The target is GTP pyrophosphokinase from Lachnospiraceae.

Target sequence: MELDESKVKLAHEMAKKAHEGQLDKAGKDYIGHPEYVASLFETPKEKIIALLHDTLEDTDLSPECIKKEFGEQVLEAVVVLTKRKGEEYFSYIERVKAHPLARRIKIADLNHNIQIERLAHPEKRDYQRRKKYQEALRRLL

Starting minibinder: MSEEQKSNLEFLKKIGFPIPKEAEEDPEAFEEYKEKLKEALEEFKKMSDDEGSKKIYEYIIKRISQ

Predicted complex (target, then binder):
């Protein structure tokens, strides 16, 4: 499947619709996170994966829809990026590490997530979560 | 291995399922592994209260059944 900027626009609109009404920990529209991660990549494929990377976990967007519009390689990466129920977090990170495309997206995702200074009032659990993400990043790098 | 079996094997490896060496090398062993995996995924789907996991498991089952 050939992926271009029109497909990036489509993925963006699909992600915006899927995350509609969701807020991040700073109280801003959740779509800002996938948009930020996507902005760090140059290729359409990577941008599309970044835009969609939380949609199987956090929204009702279907795997079939992702495959239909963007192909199986995009779907595979999003499936890999989605933590499975009951999976130990660092086992999940090792599984992501084994998939080169998902690995690159996860590194960018973690680099955004460790910026807890975006929160007005960071709590102890925000610092503990950053510590976990920093270790995950160390394993991926 | 048939083209369908090769496609299913590659898909499962890419999404992070461990494939026993015997199943990777022997078409009959792969079919046995695949059927056991499908049964396990059906059980996980029935037991899960997480809609994200359910739709992913359902997709995987359909994908390797073709």
């Amino acid at each position: 499947m050939e992926l271009d900027e029109s497909k990036v626009k489509l993925a963006h609109e699909m992600a915006k619709k899927a995350h509609e009404g969701q807020l991040d920990k700073a109280g801003k529209d959740y779509i800002g996170h996938p948009e930020y991660v996507a902005s760090l990549f140059e290729t359409p494929k990577e941008k599309i994966i970044a835009l969609l990377h939380d949609t199987l976990e956090d929204t009702d967007l279907s795997p079939e829809c992702i495959k239909k519009e963007f192909g199986e390689q995009v779907l595979e990466a999003v499936v890999v990026l989605t933590k499975r129920k009951g999976e130990e977090y660092f086992s999940y990170i090792e599984r992501v590490k084994a998939h080169p495309l998902a690995r690159r997206i996860k590194i960018a995702d973690l680099n955004h997530n460790i910026q807890i200074e975006r929160l007005a009032h960071p709590e102890k659990r925000d610092y503990q979560r950053r510590k976990k993400y920093q270790e995950a990043l160390r394993r991926l790098l | 291995m048939s083209e369908e079996q090769k496609s299913n094997l590659e898909f499962l490896k890419k999404i992070g399922f461990p494939i026993p060496k015997e199943a990777e090398e022997d078409p009959e062993a792969f079919e046995e592994y695949k059927e056991k995996l499908k049964e396990a995924l059906e059980e996980f789907k029935k037991m899960s209260d997480d809609e994200g996991s359910k739709k992913i498991y359902e997709y995987i089952i359909k994908r390797i059944s073709q």

All structures and effects on binding described here are computed predictions, not measurements.

## Variant 1: F17Y + Y59F

The binder's loop residue Phe17 rests against target Arg84. Its Tyr59, in helix 4, packs against target Pro63, Glu64, Lys67 and Leu75 and hydrogen-bonds to Lys67 and Glu72. Carrying both mutations, the binder is predicted to be weaker than the starting sequence, which remains the working design. No reliable pose emerges. Losing the Tyr59 hydroxyl may matter, but the two effects cannot be separated.

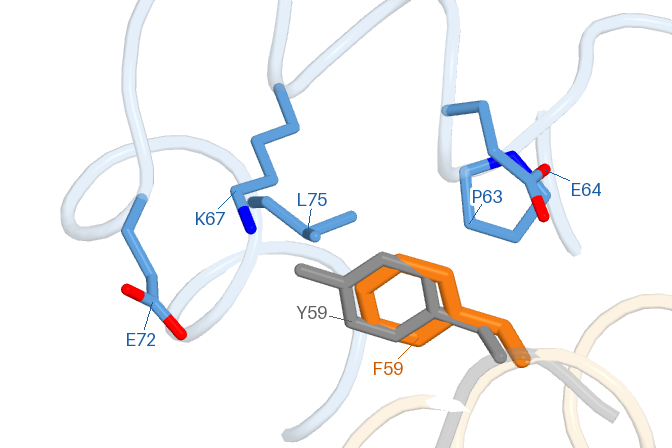
Y59F, with the old side chain gray, the new one orange, and target Pro63, Glu64, Lys67, Glu72 and Leu75 blue. These views use one predicted model apiece and draw its polar contacts as dashes; the discussion ignores those that don't recur across predictions.

## Variant 2: K55Y

Binder Lys55, in helix 4, lies against target Leu56 and Pro63 and hydrogen-bonds to the backbone of Thr59 and Leu61. The mutation sharply lowers predicted affinity and is dropped. The pose is uncertain, but a rigid ring probably cannot mimic a flexible amine reaching into the target's loop.

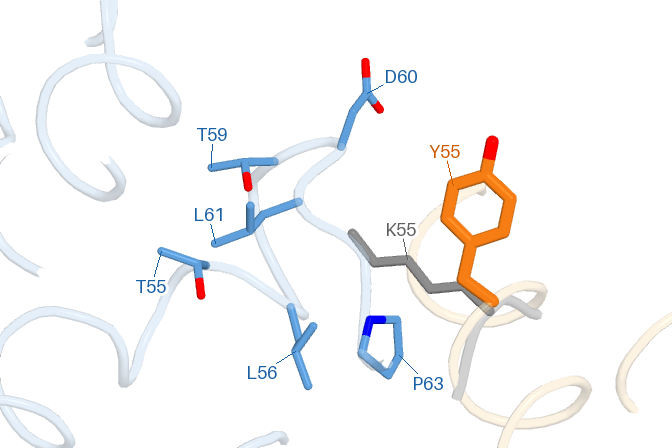
K55Y beside target Leu56, Thr59, Leu61 and Pro63.

## Variant 3: R63N

Binder Arg63, in helix 4, packs and forms a salt bridge with target Glu72, close to the like-charged Lys67. In the prediction, R63N severely compromises binding and is discarded. The model finds no dependable placement; asparagine presumably lacks the reach and charge to pair with Glu72.

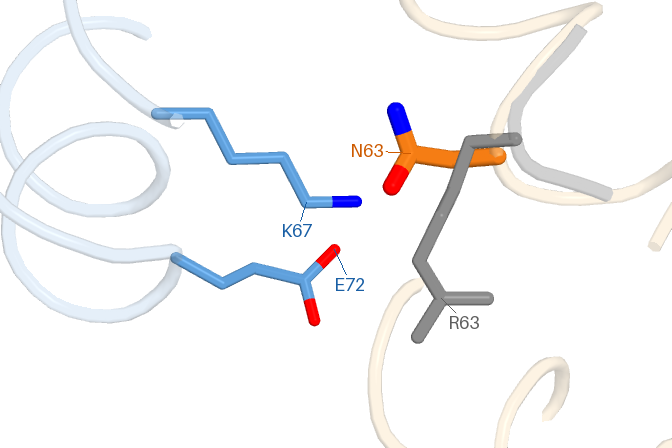
R63N, overlaid on the earlier pose, near target Lys67 and Glu72.

## Variant 4: S53Y

Binder Ser53, in helix 4, only grazes target Lys85. All told, the variant is expected to bind about as well as the working design, and is not adopted. Tyrosine lies along target Thr82 through Lys85 and hydrogen-bonds to the Lys83 backbone, while binder Lys62 gains a salt bridge with target Glu64. Added contacts evidently need not improve a design.

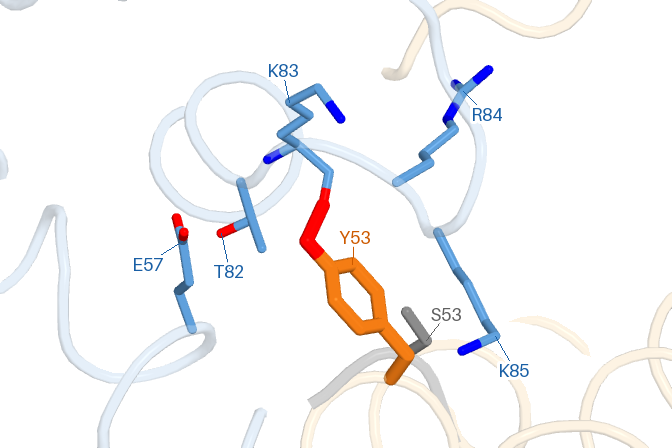
S53Y beside target Thr82, Lys83, Arg84 and Lys85.

## Variant 5: F11L

Binder Phe11, in helix 1, packs against target Glu76. The leucine form is predicted to perform worse and is set aside. Its pose is unresolved, though leucine may cover the glutamate's carbon chain less well than a flat ring does.

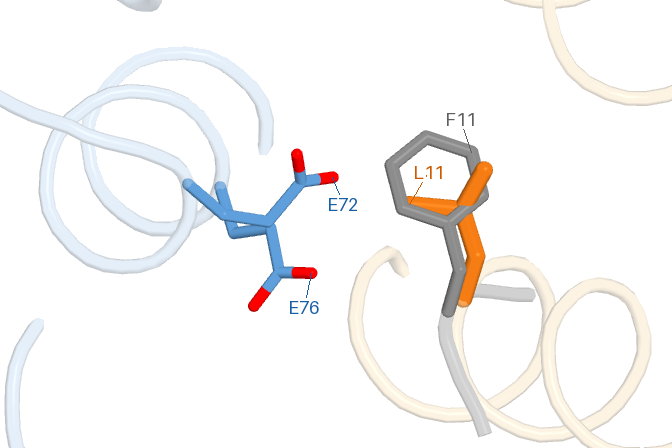
F11L near target Glu72 and Glu76.

## Variant 6: G52K

Binder Gly52, in helix 4, makes only faint contact with target Leu56. The variant roughly keeps its predicted affinity, so glycine stays. Lysine reaches target Asp58 and Thr59 but forms no salt bridge, which may explain the lack of benefit.

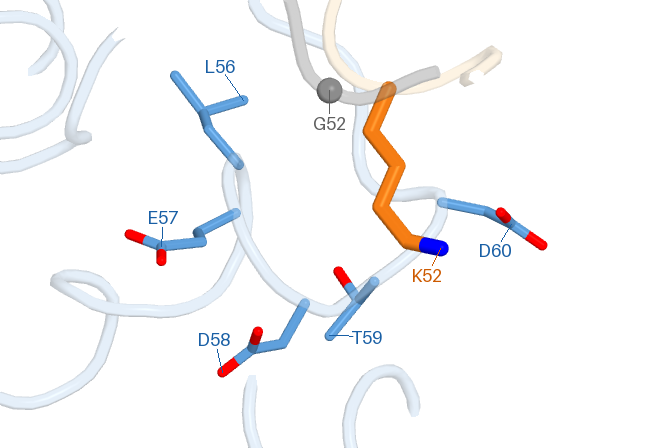
G52K beside the target stretch from Leu56 to Asp60.

## Variant 7: Y59W

Binder Tyr59 combines packing on target Pro63, Glu64, Lys67 and Leu75 with hydrogen bonds to Lys67 and Glu72. With tryptophan, the binder is predicted to be weaker, and tyrosine is retained. No clear pose results. Like the earlier phenylalanine, tryptophan lacks the hydroxyl, suggesting that an aromatic ring alone is insufficient.

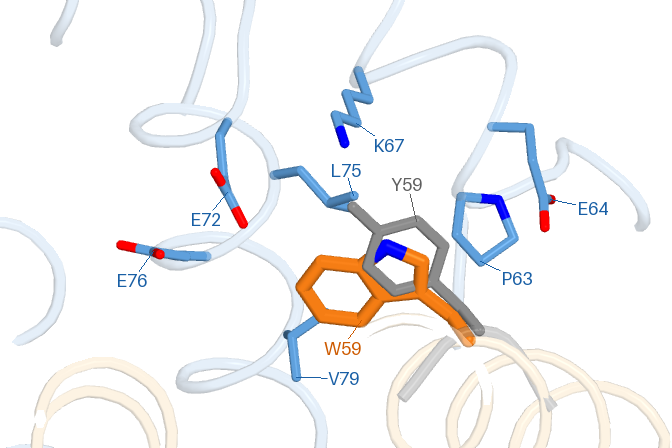
Y59W among target Pro63, Glu64, Lys67, Glu72 and Leu75.

## Variant 8: F17I + I56L

Binder Phe17 contacts target Arg84, and binder Ile56, in helix 4, packs against target Leu56 and Thr82. Together the mutations lower computed affinity, and neither is kept. Ile17 scarcely reaches Arg84, and the new leucine shifts to target Val79. Binder Ile15 loses target Val80, while binder Lys55 loses its packing on target Leu56 and trades its bond to the Thr59 backbone for one to Asp60. Either mutation could cause this apparent loosening.

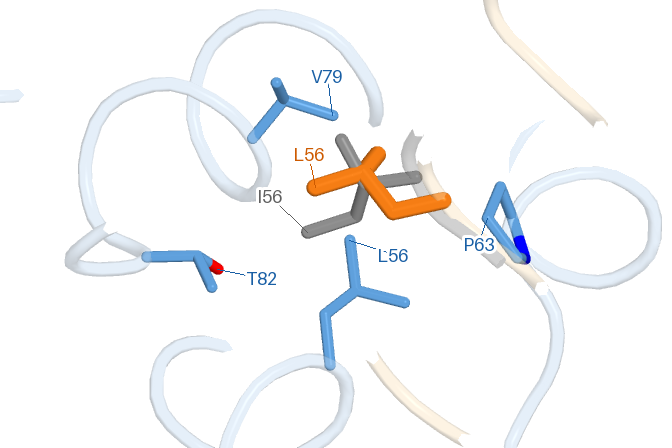
I56L near target Leu56, Pro63, Val79 and Thr82.

## Variant 9: I15L + R63S

Binder Ile15, in helix 1, touches target Glu76, Val79 and Val80, and its backbone hydrogen-bonds to Arg84. Binder Arg63 pairs with target Glu72. The modelling indicates badly compromised binding, and the pair is dropped. The pose is indeterminate. Losing the salt bridge could suffice, as R63N suggests, leaving the effect of Leu15 unknown.

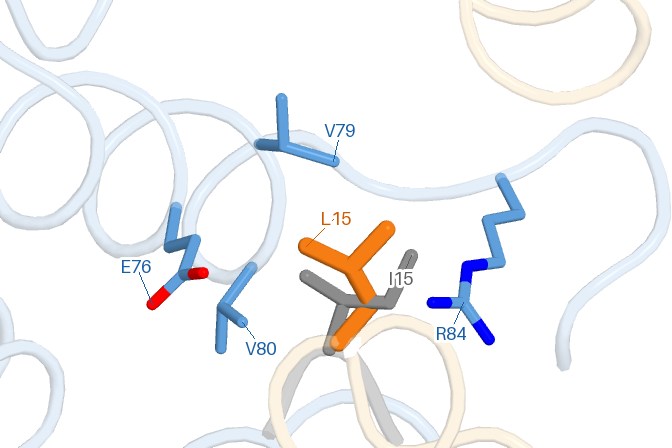
I15L near target Glu76, Val79, Val80 and Arg84.

## Variant 10: K55L

Binder Lys55 offers its carbon chain to target Leu56 and Pro63 and its amine to the loop backbone. Overall, the leucine variant is predicted to bind far more weakly and is rejected. It has no trustworthy pose. Both leucine and tyrosine can pack, so the missing amine is the likely common problem.

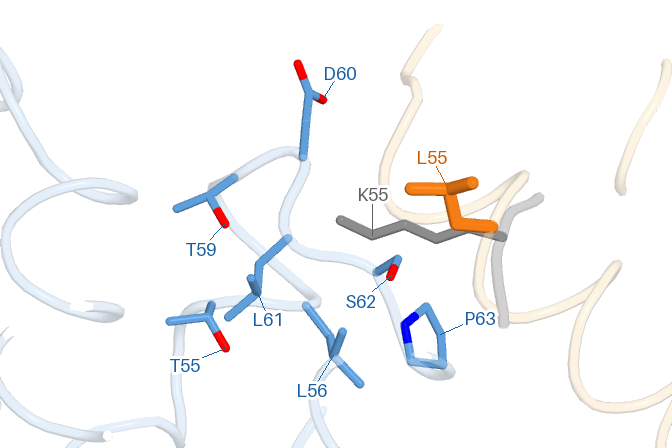
K55L beside target Leu56, Thr59, Leu61 and Pro63.

## Variant 11: R63K

Binder Arg63 again starts from its salt bridge with target Glu72. The lysine form is expected to perform worse, so arginine stays. The pose is uncertain, but the decline is milder than with asparagine. Positive charge probably helps, with arginine's longer reach and broad guanidinium group helping further.

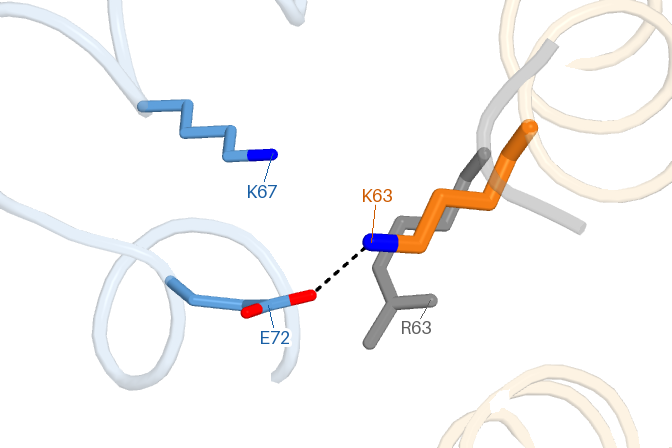
R63K near target Lys67 and Glu72.

## Variant 12: E51K

Binder Glu51, in helix 4, has no persistent target contact. The variant gains predicted affinity and becomes the working design. Lys51 forms a salt bridge with target Asp60, and binder Ser53 now hydrogen-bonds to the backbone of target Lys85. Reversing the charge likely makes this acidic loop a more favorable neighbor.

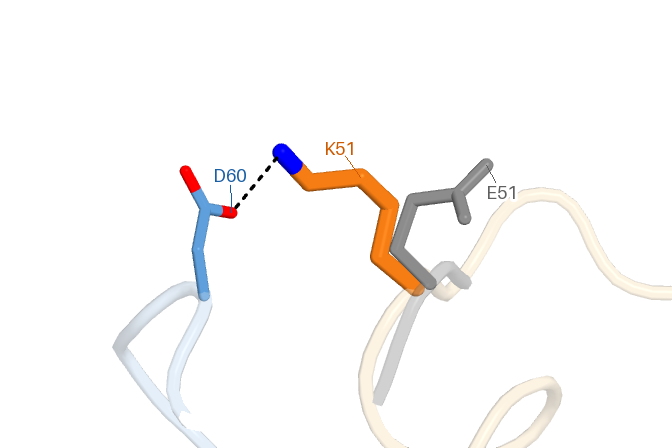
E51K beside target Asp60.

## Variant 13: G52A

Binder Gly52 just brushes target Leu56. Carrying alanine, the binder is predicted to be stronger, and G52A joins E51K in the working design. The methyl group packs against target Glu57. Alanine also favors helices, but so does lysine, which brought no gain in the earlier background, so a compact fit may matter.

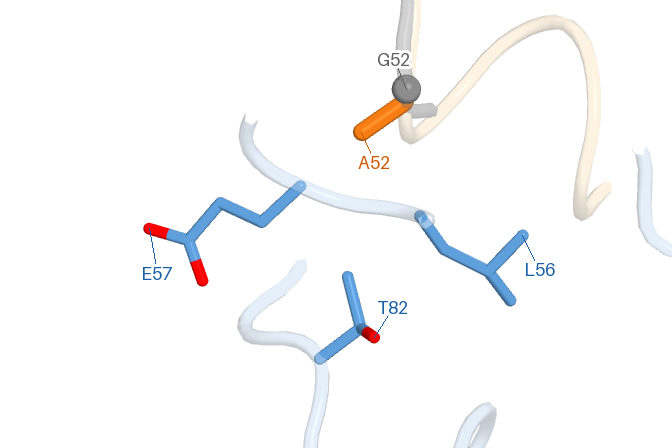
G52A near target Leu56, Glu57 and Thr82.

## Variant 14: S53I

Binder Ser53 now hydrogen-bonds to the backbone of target Lys85. Isoleucine greatly lowers computed affinity and is not kept. No convincing pose remains. Bulk alone is an unlikely cause, since tyrosine was tolerated earlier; isoleucine's branching near the backbone or its lack of a hydroxyl may be responsible.

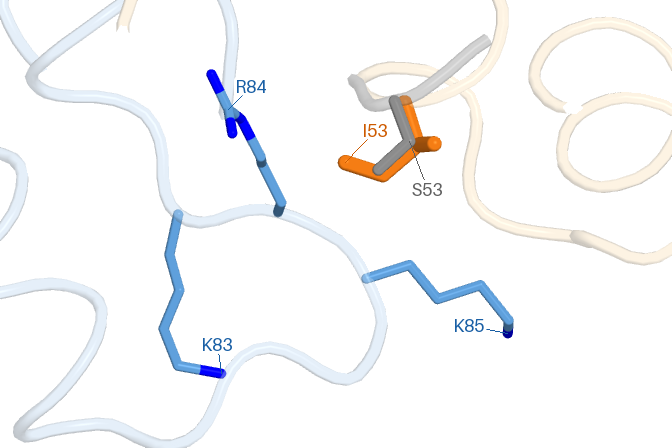
S53I beside target Lys83, Arg84 and Lys85.

## Variant 15: K14N + I15V

In helix 1, binder Lys14 packs against target Glu76, while Ile15 contacts target Glu76, Val79, Val80 and, through its backbone, Arg84. The pair is predicted to boost binding, and both mutations enter the working design. Asn14 packs against Glu76 and hydrogen-bonds to it. Val15 keeps Glu76 and Val79 but gives up Val80 and the Arg84 bond. Binder Phe11 gains target Glu72, and binder Ile56 gains target Arg84. The shorter side chains may let the helices settle better, though neither can be credited alone.

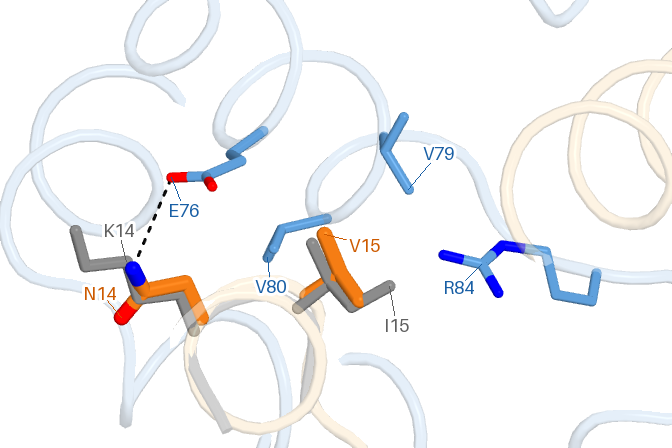
K14N + I15V near target Glu76, Val79, Val80 and Arg84.

## Variant 16: K51E + R63K

Binder Lys51 and Arg63 form salt bridges with target Asp60 and Glu72, respectively. On balance, the variant is modelled as binding more weakly and is discarded. Glu51 loses Asp60, while Lys63 keeps the Glu72 bridge. Binder Val15 gains a backbone bond to target Arg84, which binder Ile56 no longer touches. The earlier single mutations suggest that both changes contribute to the decline.

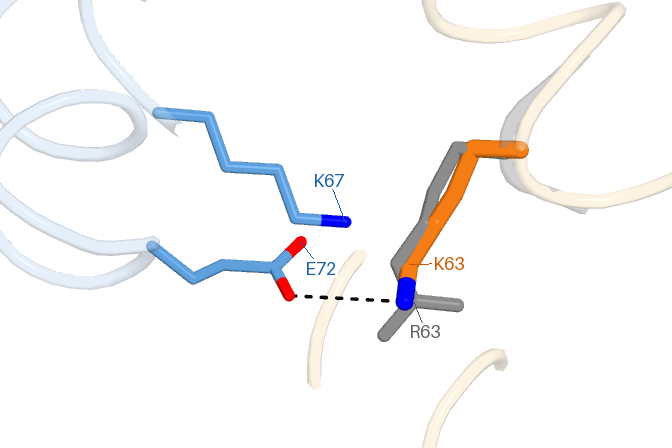
R63K near target Lys67 and Glu72.

## Variant 17: F11K

Binder Phe11 now spans target Glu72 and Glu76. The lysine form is predicted to perform far worse, and phenylalanine stays. There is no reliable pose. Taken with F11L, this suggests that the ring's packing matters more here than a charge complementary to the glutamates.

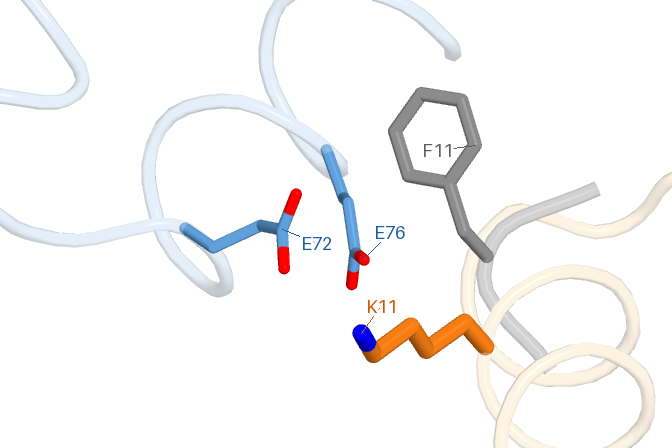
F11K, overlaid on the earlier pose, near target Glu72 and Glu76.

## Variant 18: I56G + Y59F

Binder Ile56 packs against target Leu56, Thr82 and Arg84. Binder Tyr59 contacts target Pro63, Glu64, Lys67 and Leu75, hydrogen-bonding to Lys67. The variant loses much of its predicted affinity and is dropped. Its placement is unresolved. Glycine removes packing and may weaken the helix, while phenylalanine removes the hydroxyl; their shares are unknown.

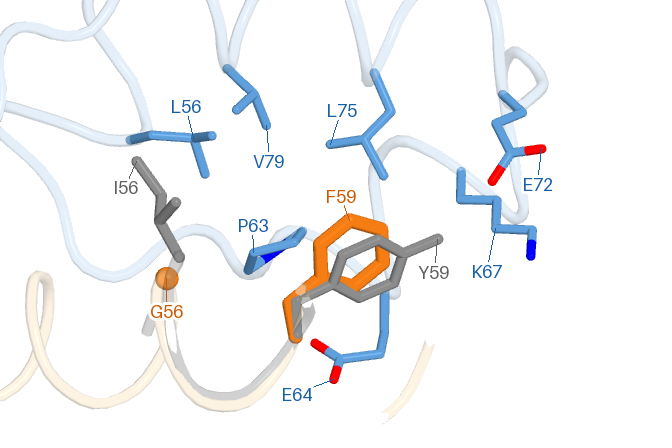
I56G + Y59F, overlaid on the earlier pose, near target Leu56, Pro63, Lys67 and Leu75.

## Variant 19: N14D

Binder Asn14 packs against and hydrogen-bonds to target Glu76. With aspartate, the binder is predicted to be weaker, so asparagine stays. A negative charge now faces Glu76, and repulsion likely replaces the hydrogen bond. Binder Ile56 also loses target Arg84. New contacts from binder Val15, Phe44 and Tyr59, to target Arg84, Lys85 and Glu72 respectively, apparently do not compensate.

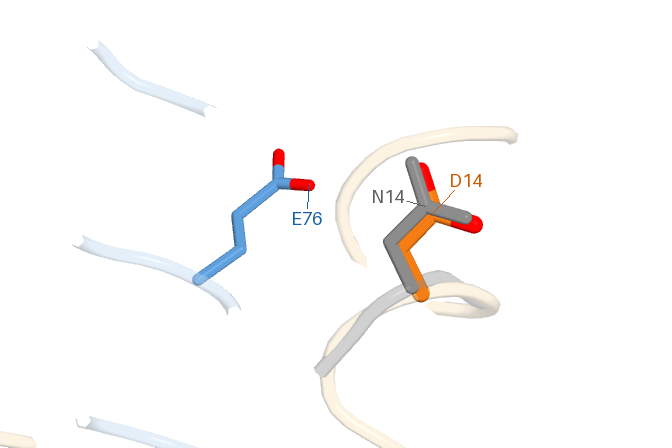
N14D beside target Glu76.

## What the predictions favor

The best design is variant 15, carrying K14N + I15V + E51K + G52A. It has a confidently modelled interface and is predicted to bind far better than the starting design.

Final sequence: MSEEQKSNLEFLKNVGFPIPKEAEEDPEAFEEYKEKLKEALEEFKKMSDDKASKKIYEYIIKRISQ

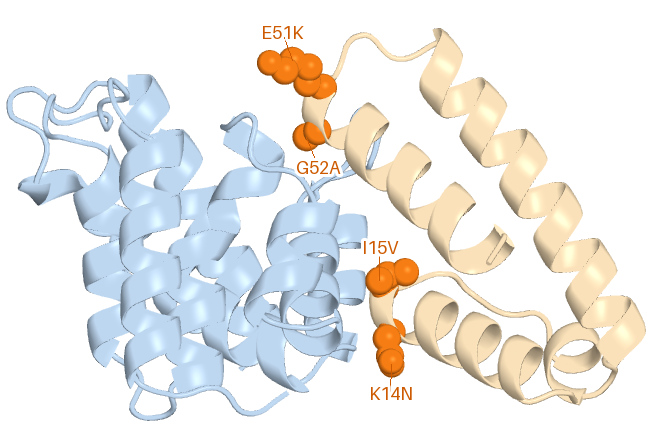
The final complex, with the target pale blue, the binder pale orange, and side chains that differ from the start as orange spheres.

The predictions favor a binder whose helix 4 carries most of the interface. Lys55 supplies an amine to the backbone of target Leu56, Thr59 and Leu61, and Ile56 supplies hydrophobic packing, although it was never mutated alone. Tyr59 offers a ring to target Pro63 and Leu75 and a hydroxyl to Lys67. Positive charges flank this center, with Lys51 facing target Asp60 and Arg63 facing target Glu72. Compact Ala52 fits against target Glu57, and Ser53 bonds to the backbone of target Lys85.

In helix 1, the favored arrangement is aromatic Phe11 across target Glu72 and Glu76, with neutral, polar Asn14 and small, hydrophobic Val15 beside Glu76.

On the binder, the predictions argue against acidic residues at 14 or 51, removing the ring at 11 or the amine at 55, isoleucine at 53, tryptophan at 59, and replacing Arg63, even with lysine.